The target is a hemerythrin-like domain-containing protein from Burkholderiales.

Target sequence: MPNIPKWSHSLSVRNPRLDEQHIILIELSKELVELVARGPSTDEPIHRLLKEFSDYARRHDELEEGLLAANDCPTLAEHRRVHRAAEAELDRWMASASTESLDRKALVAYFQGWMEHHLTETDMPVSGYMHD

Starting nanobody (VHH), numbered sequentially along the chain: EVQLVESGGGLVQAGGSLRLSCAASGFNVIIIRVDWYRQAPGKQRVVVASIYPLGDTSYSNSVKGRFTISRDNAKNTVYLQMNSLKPEDTAVYYCAAKAFSLVLLSAPRYWGQGTQVTVSS

This is the structural model for those sequences.
Amino acid sequence: MPNIPKWSHSLSVRNPRLDEQHIILIELSKELVELVARGPSTDEPIHRLLKEFSDYARRHDELEEGLLAANDCPTLAEHRRVHRAAEAELDRWMASASTESLDRKALVAYFQGWMEHHLTETDMPVSGYMHD
Amino acid sequence: EVQLVESGGGLVQAGGSLRLSCAASGFNVIIIRVDWYRQAPGKQRVVVASIYPLGDTSYSNSVKGRFTISRDNAKNTVYLQMNSLKPEDTAVYYCAAKAFSLVLLSAPRYWGQGTQVTVSS
Repeated sequence: MPNIPKWSHSLSVRNPRLDEQHIILIELSKELVELVARGPSTDEPIHRLLKEFSDYARRHDELEEGLLAANDCPTLAEHRRVHRAAEAELDRWMASASTESLDRKALVAYFQGWMEHHLTETDMPVSGYMHD
Repeated sequence: EVQLVESGGGLVQAGGSLRLSCAASGFNVIIIRVDWYRQAPGKQRVVVASIYPLGDTSYSNSVKGRFTISRDNAKNTVYLQMNSLKPEDTAVYYCAAKAFSLVLLSAPRYWGQGTQVTVSS
């Protein structure tokens, strides 16, 4: 399974504000994986960090979509659909954590792939429309 | 890169309160999390409270309900409000930040020099 990527300039979408947000999301993913590895006795601390990640990702997605709209990105509708699907997955993870039914191994696998999918498959193809 | 300066420690009677401050300064960094740690004499340094970028918090069981971590983004300062203090809270309190360095391309932890809190019975 892939590890959470180390941010480098090759992952830049050439917008410093979006790059900072990507860095925060990468580092929060690492914190989440490390938290799970510590083996907390309940899912509560995992749920709180999932909520922080999910809330941050939603605000990030809104900024990103706003830039794409302002720059007339022709595939904005598909980009929005991908964001909503990812947000729905985070909601399902949080629901599982809130009922103490979290599959912790599956969660780690999900987060180990999250930023590569978000950056490589979703954002990089349209990075030319992400300028201020 | 990041400098952290703690203040607000001192001597207080049991049941009393103190507010610790951690003023952060630096450039080319992105703050991921700020923690308060404490180290009692002869013991390991342990985390007691943490705050994340959007304000979610966590606490050790020994301080839940008595301590509150908060942040003032305008002042680049993180606080630890400590209420209902006990002699067992006596320790050096350290502010720590996990922060991504745009120069190093890694997220090391930065430490302040600490502030002494002494709770007398």

All structures and binding effects described here are computed predictions, not experimental measurements.

## Step 1: F100I

The replacement F100I, in the binder's CDR3, is predicted to diminish binding sharply. F100 lies against target W7, I23 and E27, whereas the I100 variant cannot be placed reliably on the target. Isoleucine is still hydrophobic, so this patch may need the broad, flat ring of phenylalanine. The starting design remains the template, the best design so far, on which each new variant is built.

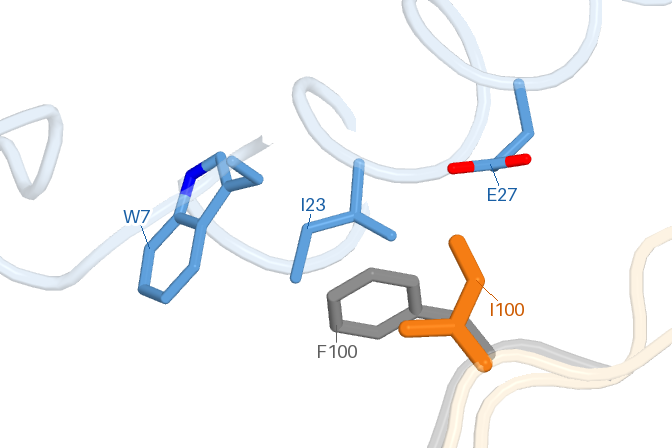
F100I overlaid on the template's pose, with the old side chain in gray, the new one in orange and target W7, I23 and E27 in blue. Each close-up shows one of several predicted models, with close polar atoms joined by dashes; the discussion ignores those that don't recur across predictions.

## Step 2: D56G

With D56G in CDR2, predicted affinity increases. D56 rests against target E52, holding two negative charges close together, while G56 only grazes that glutamate. Removing the side chain probably relieves repulsion, and perhaps crowding too. D56G is carried forward in the new template.

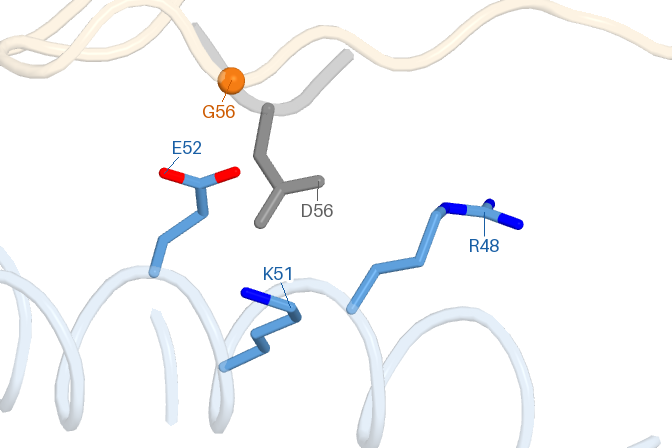
D56G beside target R48, K51 and E52.

## Step 3: S58I/L105G

S58I/L105G underperforms the template in silico by a wide margin. In the template, S58 in CDR2 meets target R48, and L105 in CDR3 leans on target W7. The variant has no dependable binding geometry. Glycine removes a hydrophobic side chain and isoleucine adds branched bulk, and either could be responsible.

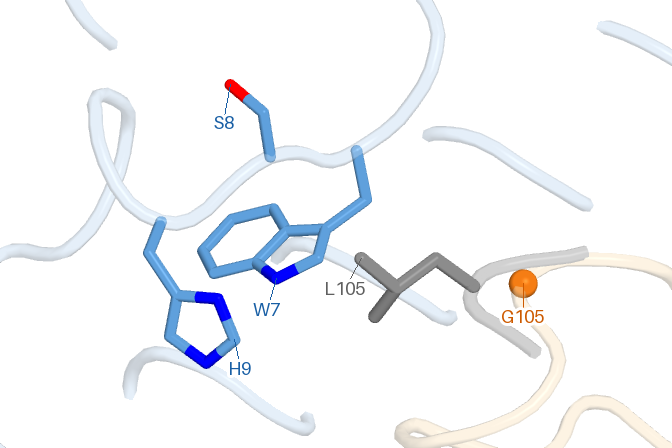
L105G near target W7, S8 and H9.

## Step 4: I30R

I30R, in CDR1, gives a much poorer predicted binder. I30 nestles against target E20, I23 and I24, and with arginine the modelled complex becomes uncertain. Although arginine could in principle pair with E20, the two target isoleucines probably favor a compact, nonpolar neighbor. The template keeps I30.

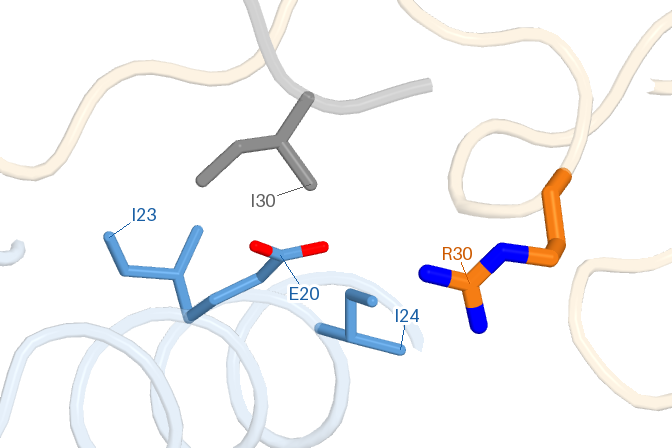
I30R laid onto the template's pose, with target E20, I23 and I24.

## Step 5: L54I/L102M

Predicted affinity decreases steeply with L54I/L102M. L54 in CDR2 sits against target D55, Y56 and R59, while L102 in CDR3 only brushes target H9 and I23. No trustworthy complex emerges for the variant. Isoleucine branches closer to the backbone than leucine and may fit position 54 badly, but its effect cannot be separated from that of the methionine.

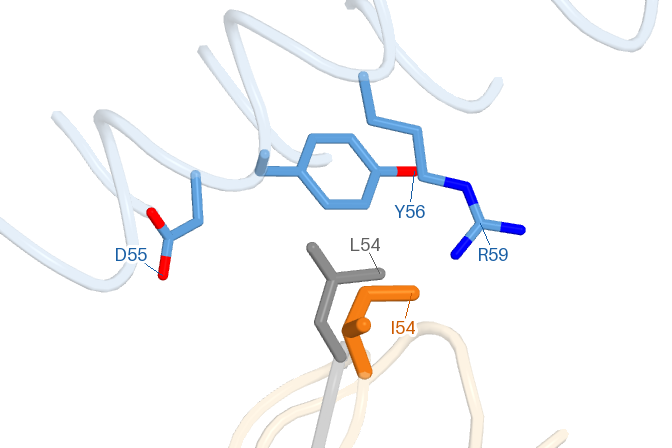
L54I superimposed on the template's pose, facing target D55, Y56 and R59.

## Step 6: I32V/L105Y

The pair I32V/L105Y is predicted to diminish binding greatly. I32 in CDR1 contacts target I24 and E27, and L105 contacts target W7, but the variant's placement is too uncertain to show what becomes of these interactions. Valine, one carbon smaller, may leave a gap, or the larger tyrosine may not fit beside the tryptophan. Neither replacement is kept.

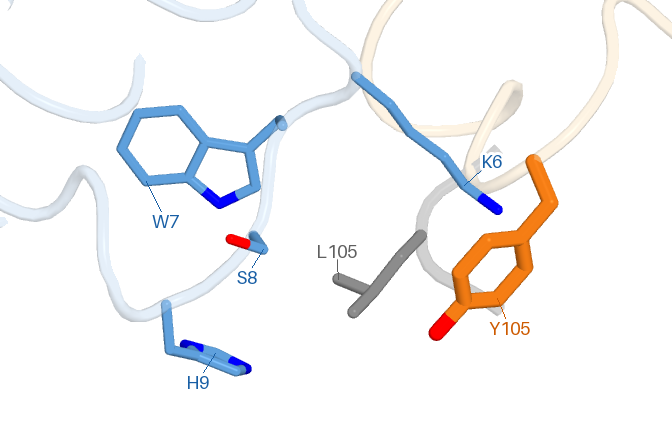
L105Y overlaid on the template's pose, alongside target K6, W7, S8 and H9.

## Step 7: L54G

L54G on its own makes a far poorer predicted binder. It deletes the side chain that meets target D55, Y56 and R59, and the nanobody no longer docks convincingly. This single replacement shows that position 54 matters in the model. Leucine probably covers part of the tyrosine ring and the nonpolar stretches of its charged neighbors, and glycine may also loosen CDR2.

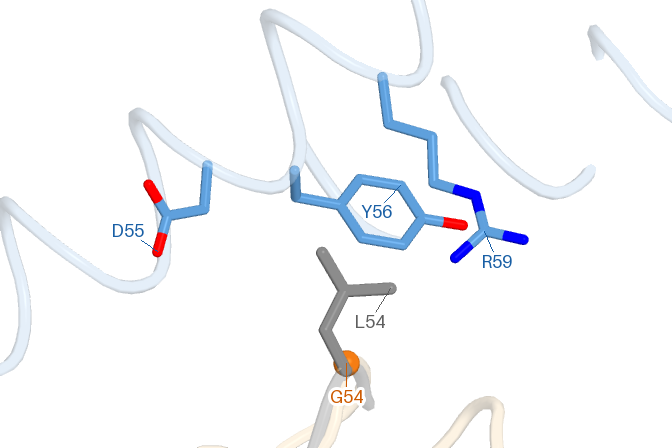
L54G placed on the template's pose, opposite target D55, Y56 and R59.

## Step 8: Y52L/L54Q

The CDR2 variant Y52L/L54Q strongly underperforms in silico. In the template, binder Y52 lies across target L28, L49 and E52, and L54 covers the patch around target Y56. The variant yields no reliable arrangement. Losing an aromatic ring and making a leucine position polar could each weaken hydrophobic packing, and this step does not distinguish them.

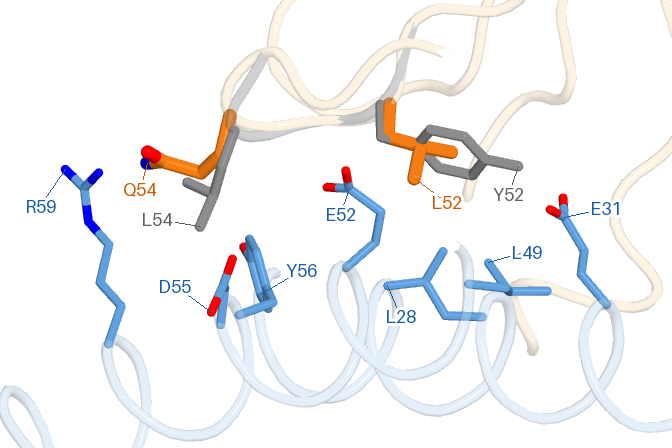
Y52L/L54Q laid onto the template's pose, among target residues including L28, L49, E52 and Y56.

## Step 9: S58L/L105G

With S58L/L105G, predicted affinity decreases greatly. The original side chains touch target R48 and W7, respectively, and the new contacts cannot be assigned with confidence. Steps 3 and 9 share L105G, which casts suspicion on the glycine, although both also alter position 58. The template is unchanged.

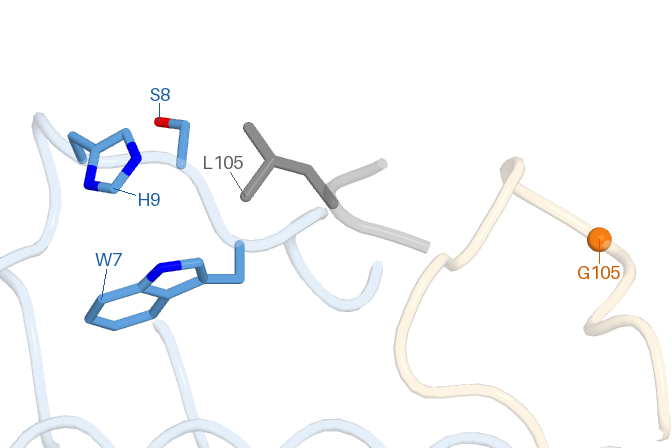
L105G superimposed on the template's pose, next to target W7, S8 and H9.

## Step 10: G56R

G56R, in CDR2, is predicted to diminish binding severely. G56 makes only glancing contact with target E52, and the arginine variant finds no well-defined position on the target. A positive charge near a glutamate looks attractive on paper, but a long side chain may lack room here. Target R48 and K51 are also nearby and could repel it.

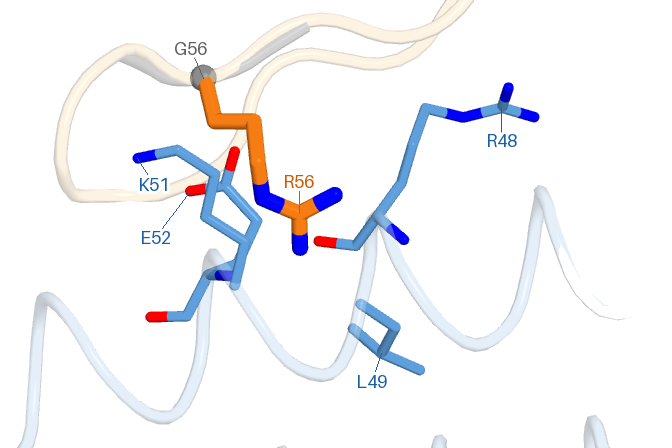
G56R overlaid on the template's pose, with target R48, L49, K51 and E52.

## Step 11: S58L/F100H

S58L/F100H is a much poorer predicted binder than the template. S58 adjoins target R48 and F100 spans target W7, I23 and E27, while the variant gives no credible complex. Histidine is aromatic but smaller and more polar than phenylalanine. A need for a large nonpolar ring would fit both this result and step 1, though F100H is not tested alone.

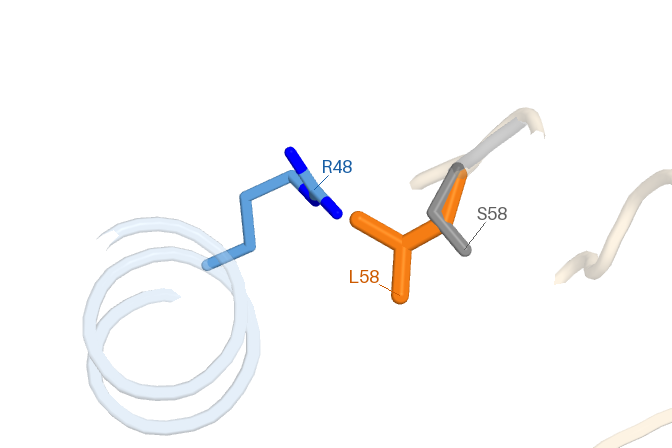
S58L placed on the template's pose, beside target R48.

## Step 12: G56N

In silico, G56N underperforms the template by a large margin. Glycine's light touch on target E52 gives way to an uncertain binding geometry. Negative, positive and neutral side chains have now all ranked below glycine, which suggests that space or backbone flexibility matters beyond charge. The contacts do not explain why asparagine unsettles a complex that accommodates the similarly sized aspartate.

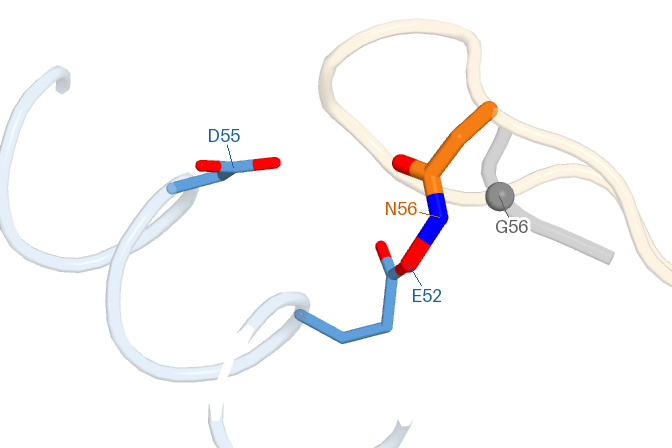
G56N near target E52 and D55.

## Step 13: L104A/P108N

The CDR3 pair L104A/P108N is predicted to boost binding. Neither position has a persistent contact with the target, before or after. Elsewhere, binder K98 regains a salt bridge to target E31 that is also seen in the starting design, and binder A107 eases away from target E27.

The benefit is probably indirect: trimming a leucine and removing a rigid proline may let the loop settle differently. Neither replacement can be credited alone, and both join D56G in the template.

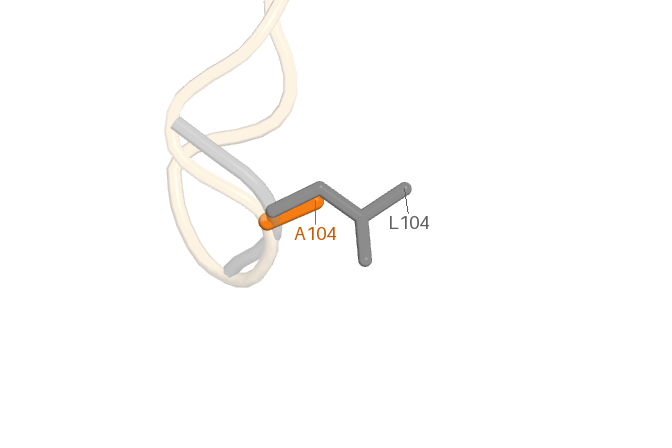
L104A, with no target residue close enough to be drawn.

## Step 14: S58L

S58L alone outperforms the template in silico. Serine reaches only target R48, whereas leucine also meets target P45, presumably adding nonpolar contact with the proline ring and the arginine's aliphatic stem. Nearby, binder Y52 now touches and hydrogen-bonds to target E31, and L54 gains a backbone hydrogen bond to target E52. Binder P53 loses its contact with target Y56, and framework K64 no longer sits near the like charge of target R48.

S58L is carried forward. The result points to L105G and F100H as the likelier causes of the losses in steps 9 and 11, although those steps use an earlier template.

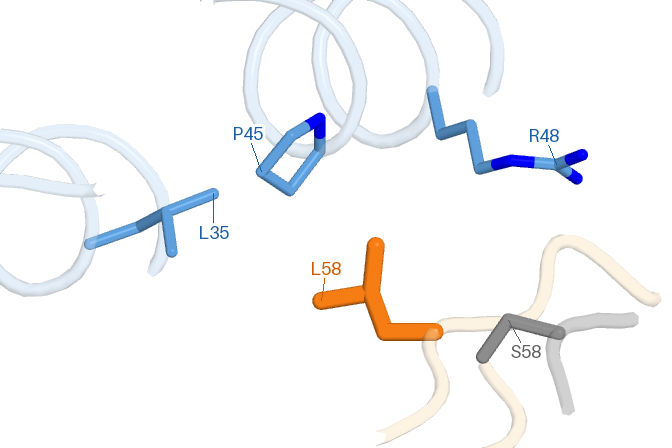
S58L with target L35, P45 and R48.

## Step 15: L54F/G56A

Predicted affinity decreases with L54F/G56A in CDR2. F54 retains leucine's contacts with target E52, D55, Y56 and R59, and both positions keep their backbone hydrogen bonds to E52. A56 now also presses against that glutamate, and binder G55 adds a backbone hydrogen bond to it. The contacts therefore do not explain the decline, though extra bulk at either position might strain the loop. The template keeps L54 and G56.

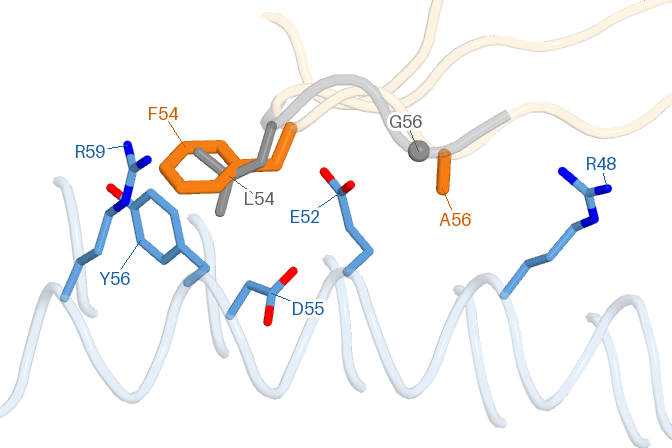
L54F/G56A among target R48, E52, D55, Y56 and R59.

## Step 16: I30R/P53K

I30R/P53K produces a far poorer predicted binder. I30 fits against target E20, I23 and I24, while P53 in CDR2 just skims target I24, L28 and E52. The variant cannot be positioned with any certainty. Both replacements bring long, charged side chains toward partly nonpolar surfaces, but I30R alone causes a large loss in step 4, so little can be concluded about P53K.

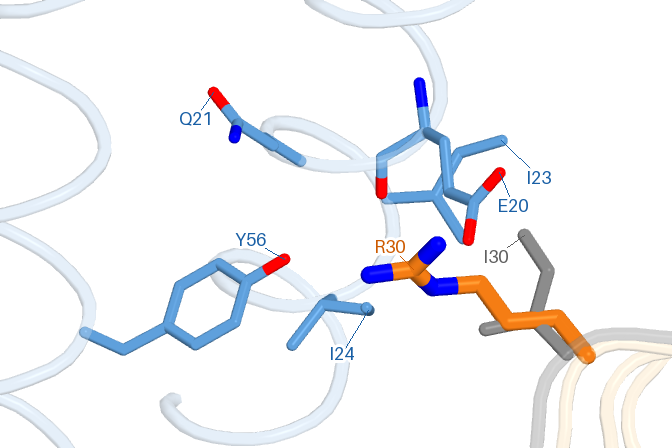
I30R laid onto the template's pose, near target E20, Q21, I23, I24 and Y56.

## Step 17: L58Q

L58Q leaves predicted affinity essentially unchanged. Glutamine preserves leucine's contacts with target P45 and R48 and adds a hydrogen bond to the backbone of P45. This CDR2 position may depend more on reach than on hydrophobicity, or the new bond may offset the cost of burying an amide. With no clear gain, the template retains L58.

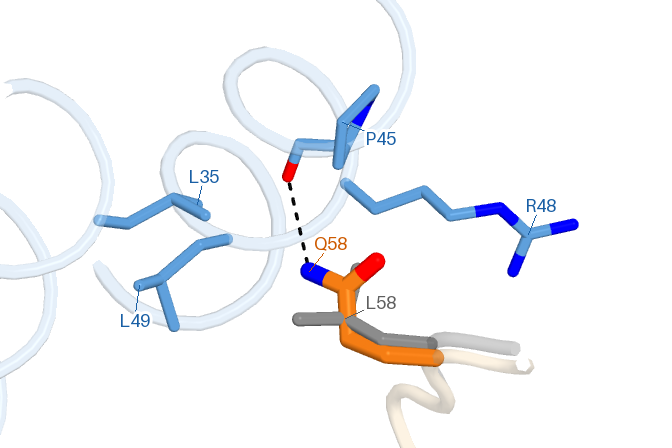
L58Q beside target L35, P45, R48 and L49.

## Step 18: A107Y

A107Y, in CDR3, is predicted to diminish binding. Alanine and tyrosine both make only marginal contact with target E27, so the larger ring adds little. Meanwhile, binder F100 loses its own contact with E27, suggesting that the tyrosine disturbs a more useful part of the loop. The replacement is not kept.

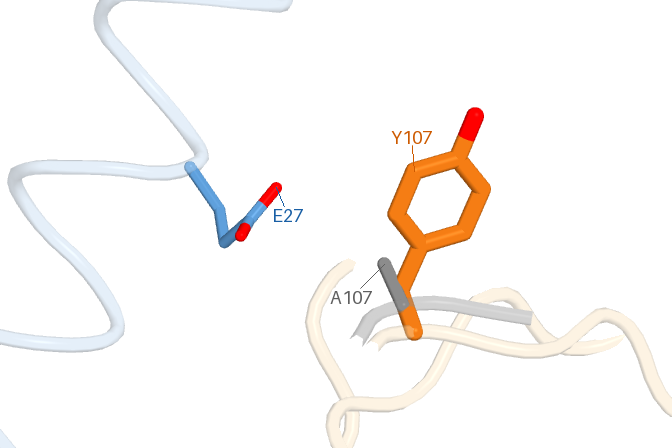
A107Y next to target E27.

## The resulting design

The best design is the template from step 14, which carries D56G/S58L/L104A/P108N. It is a far better predicted binder than the starting nanobody, and its interface is modelled with confidence.

Final sequence: EVQLVESGGGLVQAGGSLRLSCAASGFNVIIIRVDWYRQAPGKQRVVVASIYPLGGTLYSNSVKGRFTISRDNAKNTVYLQMNSLKPEDTAVYYCAAKAFSLVALSANRYWGQGTQVTVSS

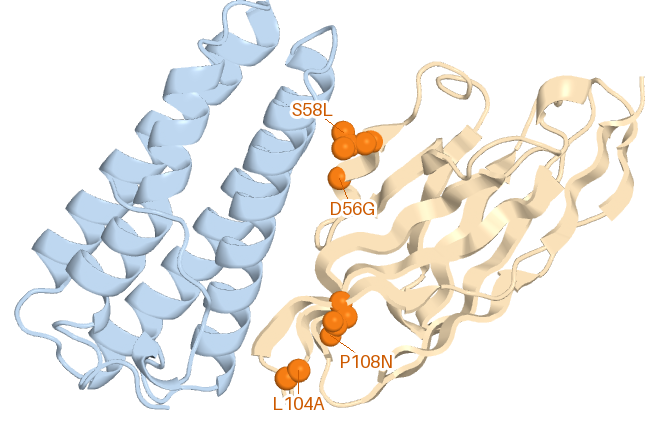
The whole final complex, with the target in pale blue, the binder in pale orange and the side chains that differ from the start as orange spheres.

## What the predictions favor

The predictions favor nonpolar and aromatic side chains of particular shapes against this largely helical site. Single replacements give the clearest support for a compact hydrophobe at binder position 30, against target I23 and I24, leucine at 54, against target Y56, and phenylalanine at 100, against target W7 and I23. Binder I32, Y52 and L105 also line the interface, with L105 meeting target H9 in the final model, but they are tested only in paired replacements.

In CDR2, the preferred residues are glycine at 56, whose backbone hydrogen-bonds to target E52, and leucine or glutamine at 58, long enough to reach target P45. In CDR3, A104 and N108 are favored as a pair despite making no lasting contact. Positive side chains complement the target's glutamates in the final model: binder R33 pairs with E31, K98 with E31 and E34, and K64 with E44, although no step varies these positions.

The predictions argue against arginine at 30, glycine at 54, a smaller side chain at 100, aspartate, asparagine or arginine at 56, and a bulky ring at 107. Neither a nearby opposite charge nor an added contact is enough to raise predicted affinity, which appears to depend on how well each side chain fits the available space.